# Fitting a minibinder to a mixed charged and hydrophobic site on a DUF5615 protein

This site sets exposed leucine, valine and tyrosine side chains right beside a cluster of carboxylates and arginines. A binder has to cover the greasy surface without stranding the neighbouring charges away from water. The target is a bacterial DUF5615 domain-containing protein, and the binder is a helical minibinder of 87 residues.

Target sequence: MKLLLDQNISRKLVKKLQNLFPETNHVYLLGLQIASDEEVWNYARNNNFIIVTQDSDFYERSLVYGYQVKIIWLRTGNTTTQNIEQILIKHHKDILMLEKDETLGCLQIY

Starting binder: SFPEYLAFFITYLYLKGEITESEAEKMLLVLGPEYLRRFENFMRVTAGLSKEEQAEIVGRVLEKSRDFRENKEEYVREFYRVLRRVR

Structure prediction before any mutation:
Amino acid sequence: MKLLLDQNISRKLVKKLQNLFPETNHVYLLGLQIASDEEVWNYARNNNFIIVTQDSDFYERSLVYGYQVKIIWLRTGNTTTQNIEQILIKHHKDILMLEKDETLGCLQIY
Amino acid sequence: SFPEYLAFFITYLYLKGEITESEAEKMLLVLGPEYLRRFENFMRVTAGLSKEEQAEIVGRVLEKSRDFRENKEEYVREFYRVLRRVR
């Protein structure tokens, strides 16, 4: 499973998630920090990333484009990098299901 | 790409009541069978929403395209060109 962390999520999580998500990366580390949502989407599609985001924009794109890219939508509000880490670890099995089930496009985490 | 955003524009105008479902389906098929399939999938997965809510989602995706925002007249011209082919 390859997670791509959106610009609003701390890039410190890349190291913290290595044990469960060893191929996790961040838009900043890929040189996509000023890229449009469309460019980030296309990169994720072409490289088999699951996008991790805090807003609805990628979820809405997935509805219209037909689930070409899987989305993890963190609906937690303002929160710490540590809490985001624990949430992703807690939901590891749900993320596996999202990846392999073709009928699922988005995992919404509150 | 232009055909993708034209397909989103067709879908949007259907949801706003500007064309019939039959017209939208025929127009999307003119653009390519994948566009019709994406339309059908969108309508199926959002079936619990009102048409107004569905239109808002598609509209927000359209407005994020710089090409769509800056070239609306071209999208309108192509919309009517395709509509004439199916009417």

All structures and changes in binding here come from calculations on predicted complexes, with nothing measured. Mutations always refer to the binder, and each design is built on and compared with the incumbent, the best design so far.

## The end of helix 4 and the adjoining loop

With Leu13Asn + Ser65Glu, computed binding goes up sharply. Binder position 13, in helix 1, has no stable contact with the target before or after. Neither does the loop serine, but the glutamate replacing it forms a salt bridge with target Arg61 and a hydrogen bond to target Tyr65, despite lying near target Glu38. Binder Val61 also gains contact with that tyrosine, while binder Tyr5 loses its hydrogen bonds to target Glu38 and Tyr65. The glutamate offers the visible explanation, though the pair does not isolate it. Both mutations carry forward.

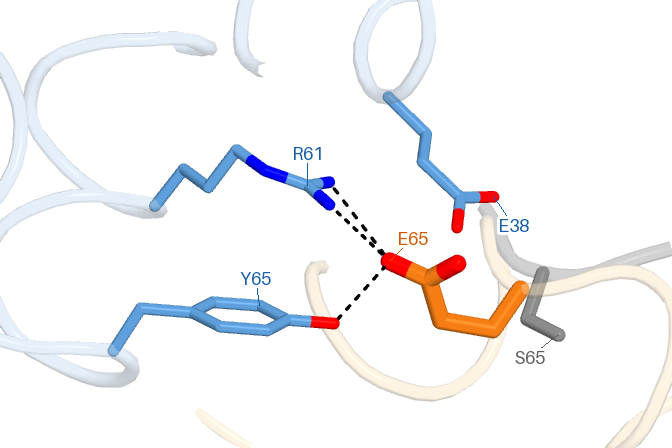
Ser65Glu beside target Glu38, Arg61 and Tyr65, with the old side chain in gray, the new one in orange and the target residues in blue. These views use one predicted model apiece and draw its polar contacts as dashes; the text goes by what most predictions agree on, which may be fewer bonds.

Val61Trp + Glu65Trp ranks worse. In helix 4, binder Val61 nestles against target Glu60, Val64 and Tyr65, and tryptophan keeps these neighbours while adding target Arg61. The loop tryptophan, however, only grazes the target and gives up the glutamate's salt bridge and hydrogen bond. Binder Lys64 also loses target Asp37. The added bulk apparently fails to repay the lost polar interactions.

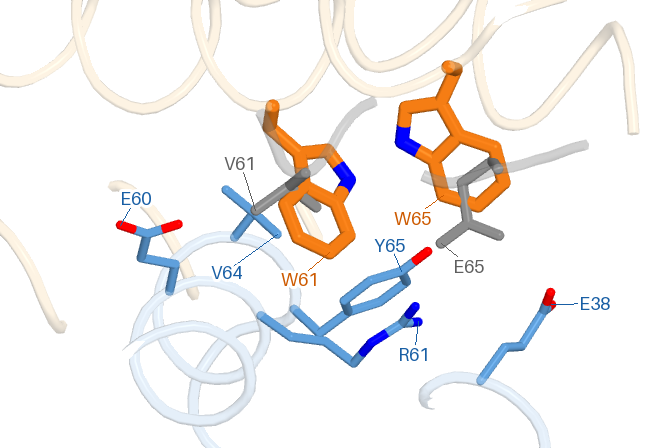
Val61Trp and Glu65Trp with target Glu38, Glu60, Arg61, Val64 and Tyr65.

## Helix 4 and its neighbours in helices 1 and 3

Tyr5Met + Ile57Tyr is strongly disfavored by the calculation. In the incumbent, Tyr5 of helix 1 only brushes target Glu38 and Tyr65, while binder Ile57 rests on target Glu60 and Leu63. The variant cannot be placed reliably on the target, so there are no new contacts to interpret. An aromatic ring may be too large for position 57, but that is a guess.

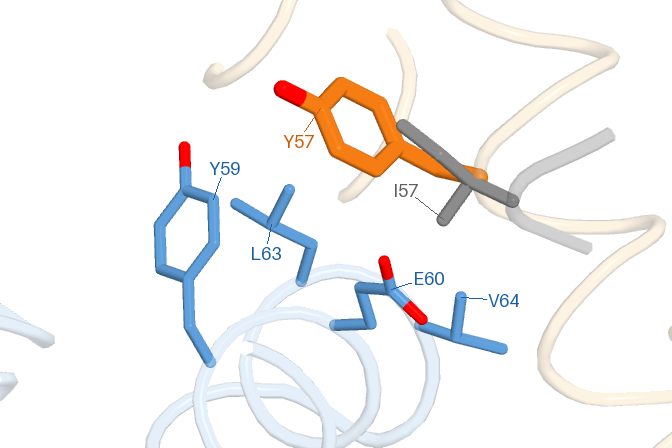
Ile57Tyr near target Tyr59, Glu60, Leu63 and Val64.

Phe8Glu + Ile57Pro is expected to be a much weaker binder. The glutamate lies against target Val64 and Tyr65 as the phenylalanine did, putting a charge on a largely nonpolar surface. The proline keeps contact with target Glu60 but loses Leu63, and it lacks the backbone NH that a helix uses for hydrogen bonding. Either change could be costly, and the bridge from binder Lys64 to target Asp37 disappears too.

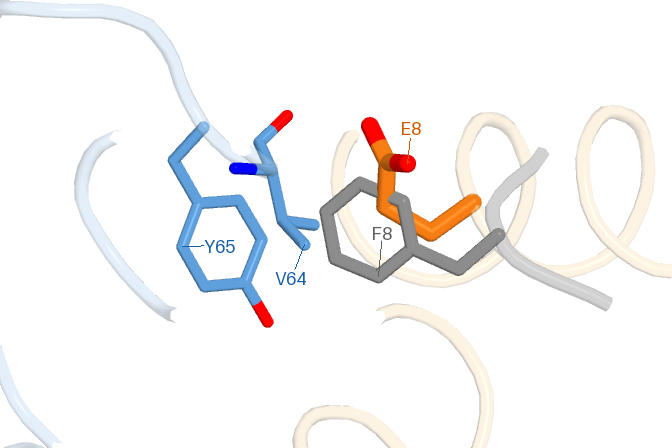
Phe8Glu against target Val64 and Tyr65.

For Ile57Val + Lys64Glu, computed binding goes down. Binder Lys64 forms salt bridges with target Asp37 and Asp57. Reversing its charge sets a carboxylate beside those aspartates, and a new bridge to target Arg61 does not appear to compensate. The shorter valine also stops reaching target Leu63, so repulsion may be only part of the cost.

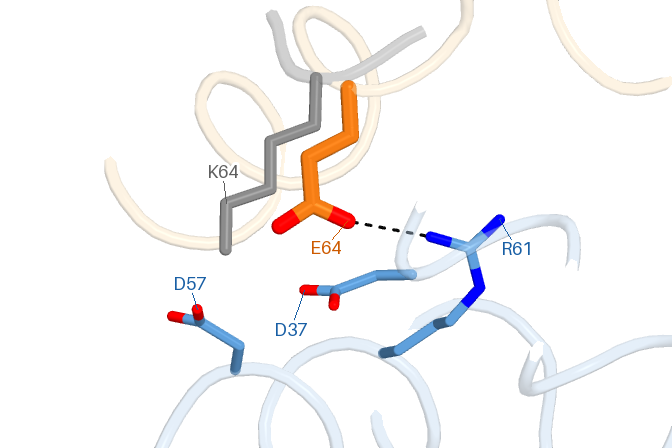
Lys64Glu among target Asp37, Asp57 and Arg61.

Arg60Met, on its own, is predicted to be severely damaging. Binder Arg60 reaches from helix 4 to pair with target Glu60. Methionine is also long and flexible but has no charge, and the calculation no longer settles on a trustworthy complex. This single mutation suggests that the salt bridge helps locate the binder.

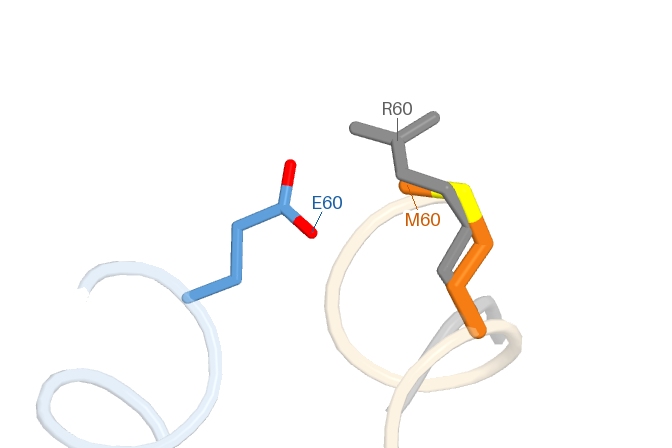
Arg60Met opposite target Glu60.

Glu4Lys + Phe8Tyr ranks far worse. Binder Glu4 lies along target Tyr65, whereas the lysine leaves that ring and only skims target Glu38, forming no salt bridge. Tyrosine at binder position 8 retains the contacts with target Val64 and Tyr65. The penalty could come from the charge reversal, from crowding a hydroxyl into the interface, or from both.

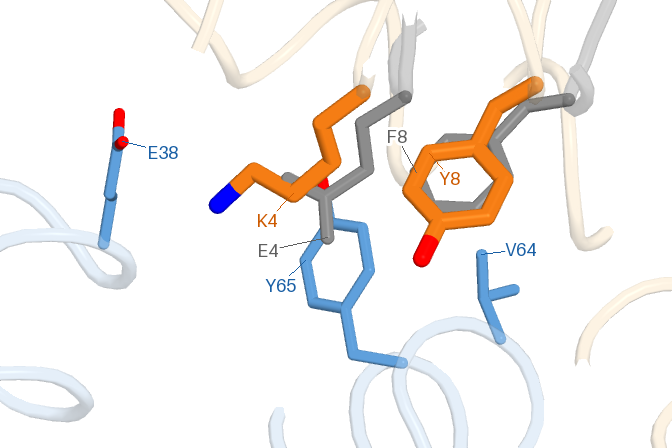
Glu4Lys and Phe8Tyr with target Glu38, Val64 and Tyr65.

The calculation heavily disfavors Val45Leu + Val58Ala. In helix 3, leucine turns the valine's glancing contact with target Leu63 and Tyr67 into closer packing. In helix 4, alanine gives up only a faint contact with target Val64. These contacts do not explain so large a drop, which might instead involve the binder's own core.

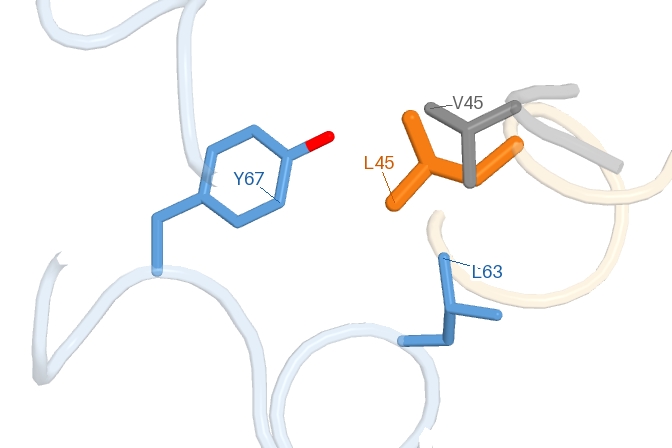
Val45Leu next to target Leu63 and Tyr67.

With Glu4Pro + Ile57Met, computed binding falls steeply. Methionine preserves the isoleucine's contacts with target Glu60 and Leu63, while proline loses the glutamate's contact with target Tyr65. The proline may also disturb the start of helix 1, and a flexible methionine may cost more to hold in place. The pair cannot separate these effects.

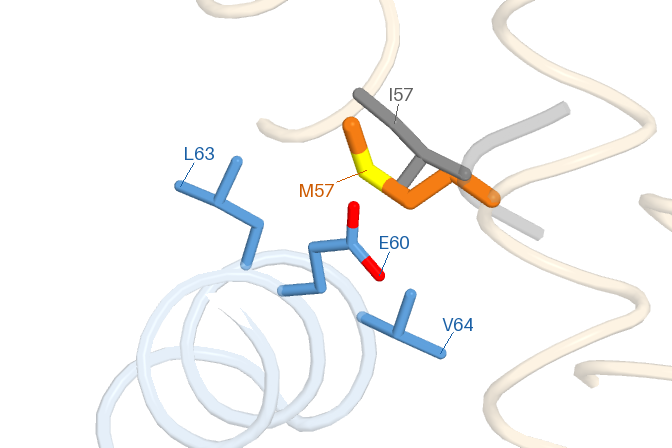
Ile57Met with target Glu60, Leu63 and Val64.

Phe42Leu + Glu65Asn is predicted to be very damaging. From helix 3, binder Phe42 covers target Leu63 and Val64, but leucine reaches only Leu63. In the loop, asparagine loses the salt bridge to target Arg61 and the hydrogen bond to target Tyr65. Binder Val61 and Lys64 shed contacts as well, suggesting that the interface loosens in both its hydrophobic and charged regions.

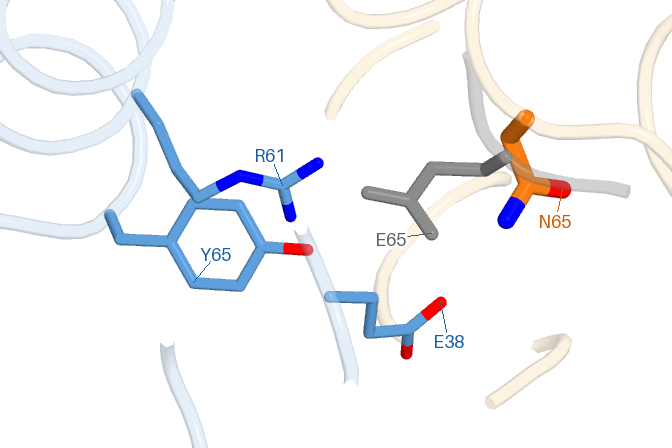
Glu65Asn near target Glu38, Arg61 and Tyr65.

## Around target Val64 and Tyr65

Tyr5His + Phe8Trp ranks better. The histidine makes only light contact with target Tyr65, and the tryptophan stays on target Val64 while losing the phenylalanine's contact with that tyrosine. Meanwhile, binder Glu65 settles against target Tyr65. Neither mutated residue gains a partner, so the benefit may be indirect and cannot be assigned to either. This design becomes the incumbent.

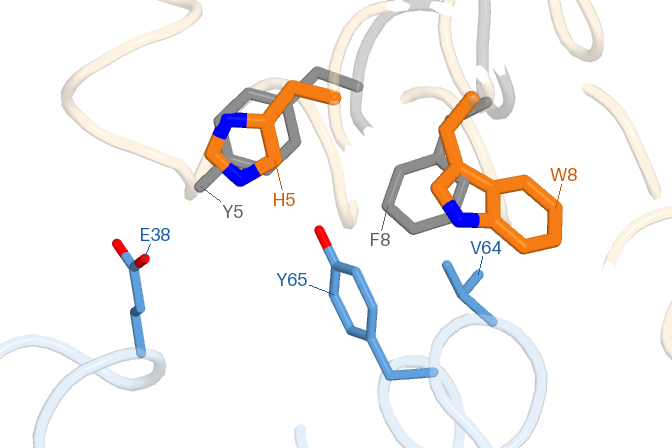
Tyr5His and Phe8Trp beside target Glu38, Val64 and Tyr65.

Val61Leu is expected to give a far weaker binder. The valine fits against target Glu60, Val64 and Tyr65, and with leucine no dependable binding arrangement emerges. Both side chains are hydrophobic, so size and branching are the likely issue. Even a conservative substitution can matter at the centre of an interface.

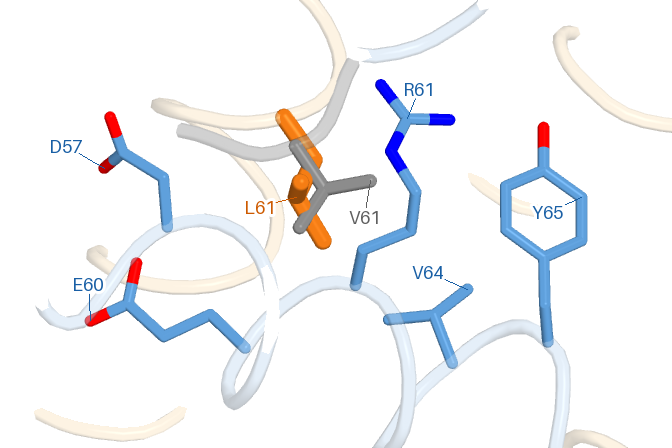
Val61Leu amid target Asp57, Glu60, Arg61, Val64 and Tyr65.

Trp8Ile + Ile57Leu is predicted to be tolerated, ranking about level with the incumbent. Isoleucine at binder position 8 touches target Tyr65 as well as Val64, and binder His5 gains a hydrogen bond to target Glu38. On the other side, binder Leu57 lacks the contact with target Leu63, and binder Lys64 loses target Asp37. Gains and losses seem to cancel, and neither mutation is kept.

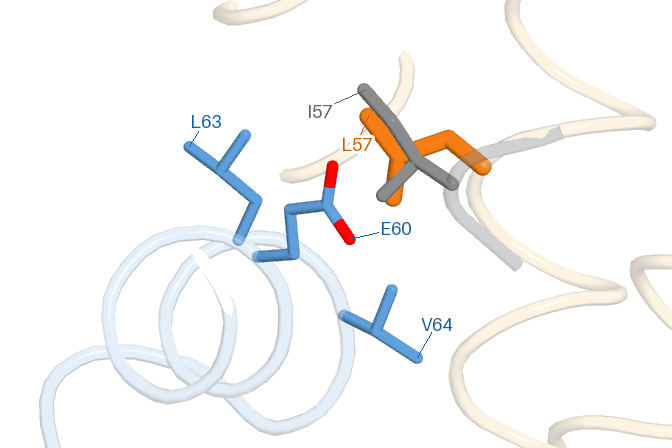
Ile57Leu alongside target Glu60, Leu63 and Val64.

Val61Lys sends computed binding down sharply. The valine's neighbour, target Glu60, could in principle pair with a lysine, but the variant has no credible docked position. A long, charged side chain is probably a poor substitute for a compact one against target Val64 and Tyr65.

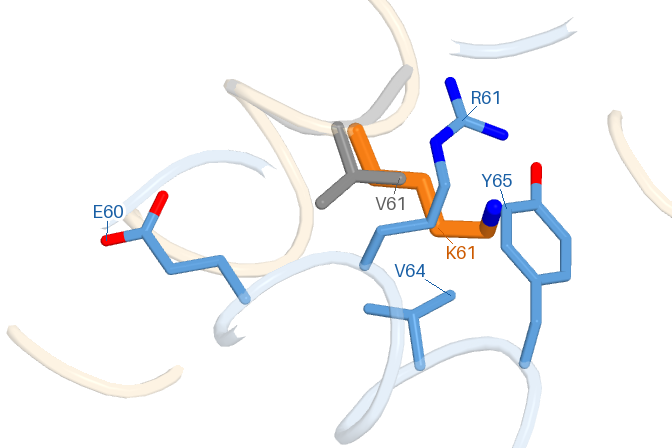
Val61Lys laid onto the earlier design's pose, with target Glu60, Arg61, Val64 and Tyr65.

Arg60Gln + Val61Met ranks much worse. Glutamine removes the charge that pairs with target Glu60, and methionine lengthens the side chain facing target Val64 and Tyr65. The resulting complex is too uncertain to read. Both positions have already proved sensitive to single mutations in the calculation, so either could account for the drop.

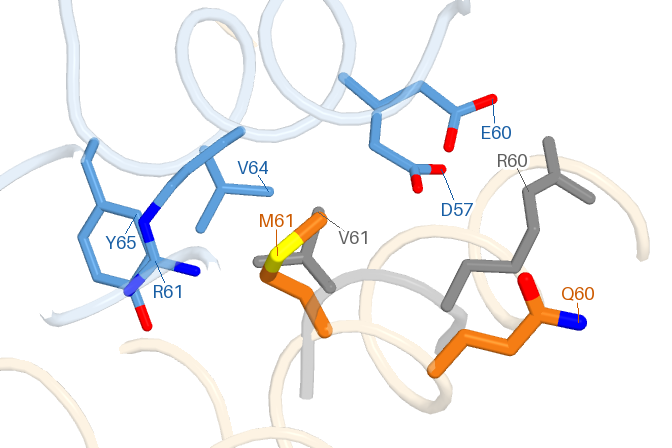
Arg60Gln and Val61Met with target Asp57, Glu60, Arg61, Val64 and Tyr65.

## The hydrophobic patch and its charged rim

Val58Phe + Glu65Arg is strongly disfavored. Phenylalanine makes fuller contact with target Val64 than the valine does. Arginine gains a salt bridge to target Glu38, but it faces the like charge of target Arg61 and abandons the glutamate's interactions with target Tyr65. Binder Glu4, Ile57 and Lys64 also lose contacts. The exchange of charged partners looks unprofitable, although the larger ring at position 58 may contribute.

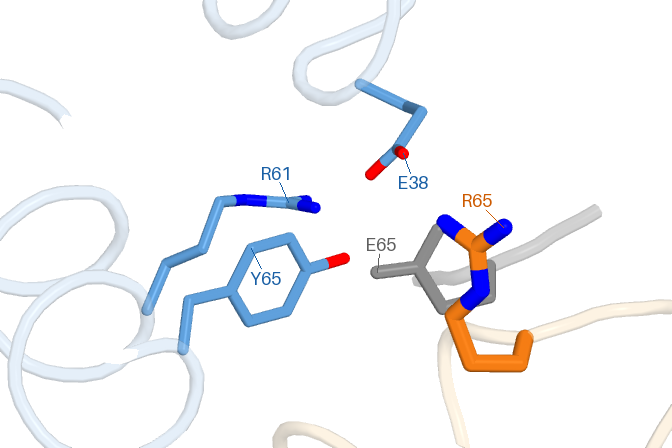
Glu65Arg with target Glu38, Arg61 and Tyr65.

Phe42Arg + Arg60Met is expected to bind much more weakly. It replaces the ring covering target Leu63 and Val64 with a charged group and removes the partner of target Glu60. No reliable complex is predicted. Since Arg60Met has that effect alone, this design says little about arginine at position 42.

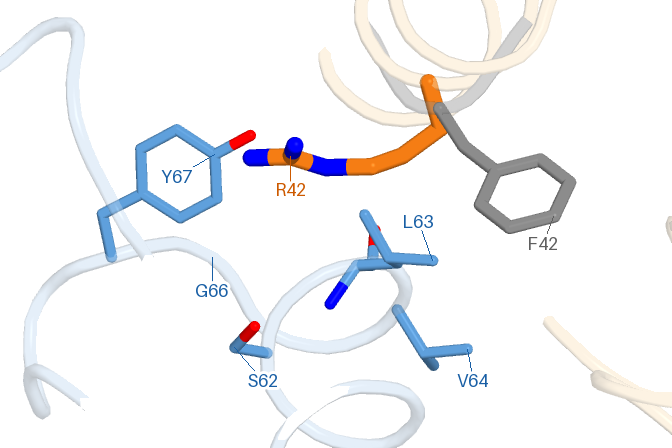
Phe42Arg laid onto the earlier design's pose, near target Ser62, Leu63, Val64, Gly66 and Tyr67.

With Phe42Leu + Arg60Phe, computed binding drops a long way. The binder's placement is uncertain, so only the original contacts offer a guide. Leucine has less surface to lay over target Leu63 and Val64, and phenylalanine cannot form a salt bridge with target Glu60. The result fits the other designs that neutralize binder position 60.

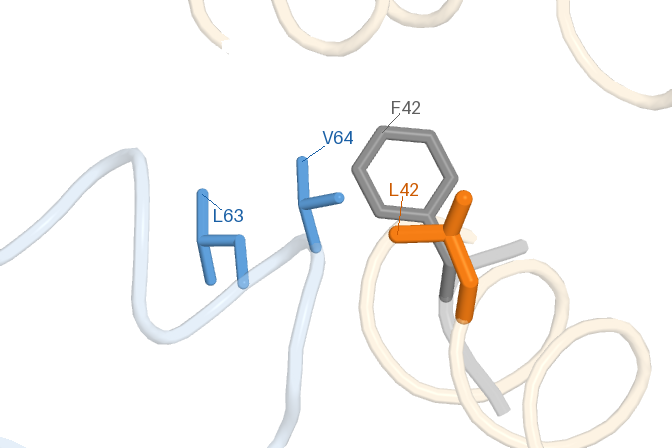
Phe42Leu beside target Leu63 and Val64.

Trp8Ala is predicted to be advantageous. Tryptophan leans on target Val64, whereas alanine only just reaches target Val64 and Tyr65. The gains appear nearby: binder Glu4 forms a salt bridge with target Arg45, binder His5 closes onto target Tyr65, and binder Arg38 hydrogen-bonds to that tyrosine's backbone. Binder Ile57 does lose target Leu63. Removing the bulky ring plausibly lets its neighbours approach the target more closely, and the alanine is kept.

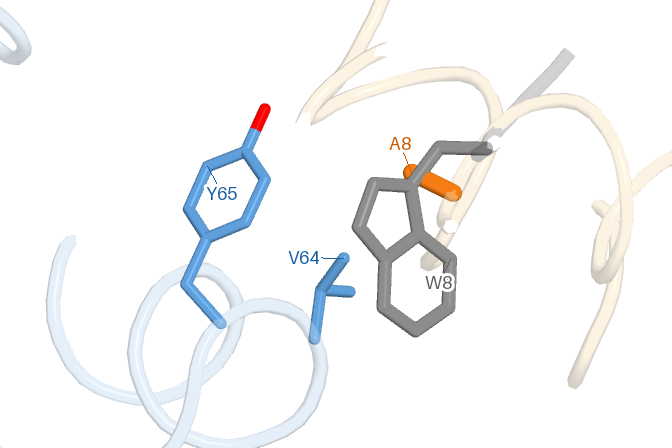
Trp8Ala facing target Val64 and Tyr65.

## The whole interface

The best design overall carries Tyr5His + Phe8Ala + Leu13Asn + Ser65Glu and ranks far better than the start, with a confidently predicted interface.

Final binder: SFPEHLAAFITYNYLKGEITESEAEKMLLVLGPEYLRRFENFMRVTAGLSKEEQAEIVGRVLEKERDFRENKEEYVREFYRVLRRVR

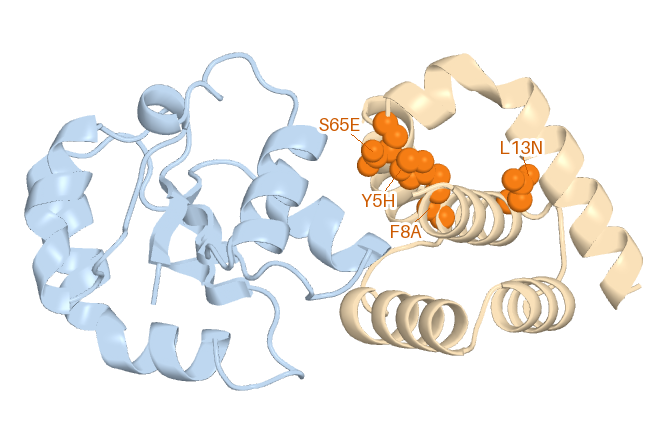
The final complex, with the target in pale blue, the binder in pale orange and the side chains that differ from the start as orange spheres.

The predictions favor a closely fitted hydrophobic centre. Binder Phe42 covers target Leu63 and Val64, flanked by binder Val45 on target Leu63 and binder Ile57 on target Glu60. Binder position 61 is best served by compact valine: leucine and lysine are each strongly disfavored alone, and designs containing methionine or tryptophan there also rank worse.

Around that centre, the predictions favor charges matched to their local partners. Binder Arg60 pairs with target Glu60, binder Lys64 with target Asp37 and Asp57, binder Glu65 with target Arg61, and binder Glu4 with target Arg45. The evidence is cleanest for Arg60, because the others change only in pairs of mutations. Target Tyr65 is surrounded by binder Glu4, His5, Arg38, Val61 and Glu65, while binder Asn41 hydrogen-bonds to target Tyr67. Binder position 8 needs no large side chain, with alanine ranking above tryptophan.

On these predictions, the clearest things to avoid are neutralizing binder position 60 and enlarging position 61. The paired mutations also argue, less directly, against reversing the charges at binder positions 4, 64 and 65, shrinking Phe42, or putting proline into the contacting helices.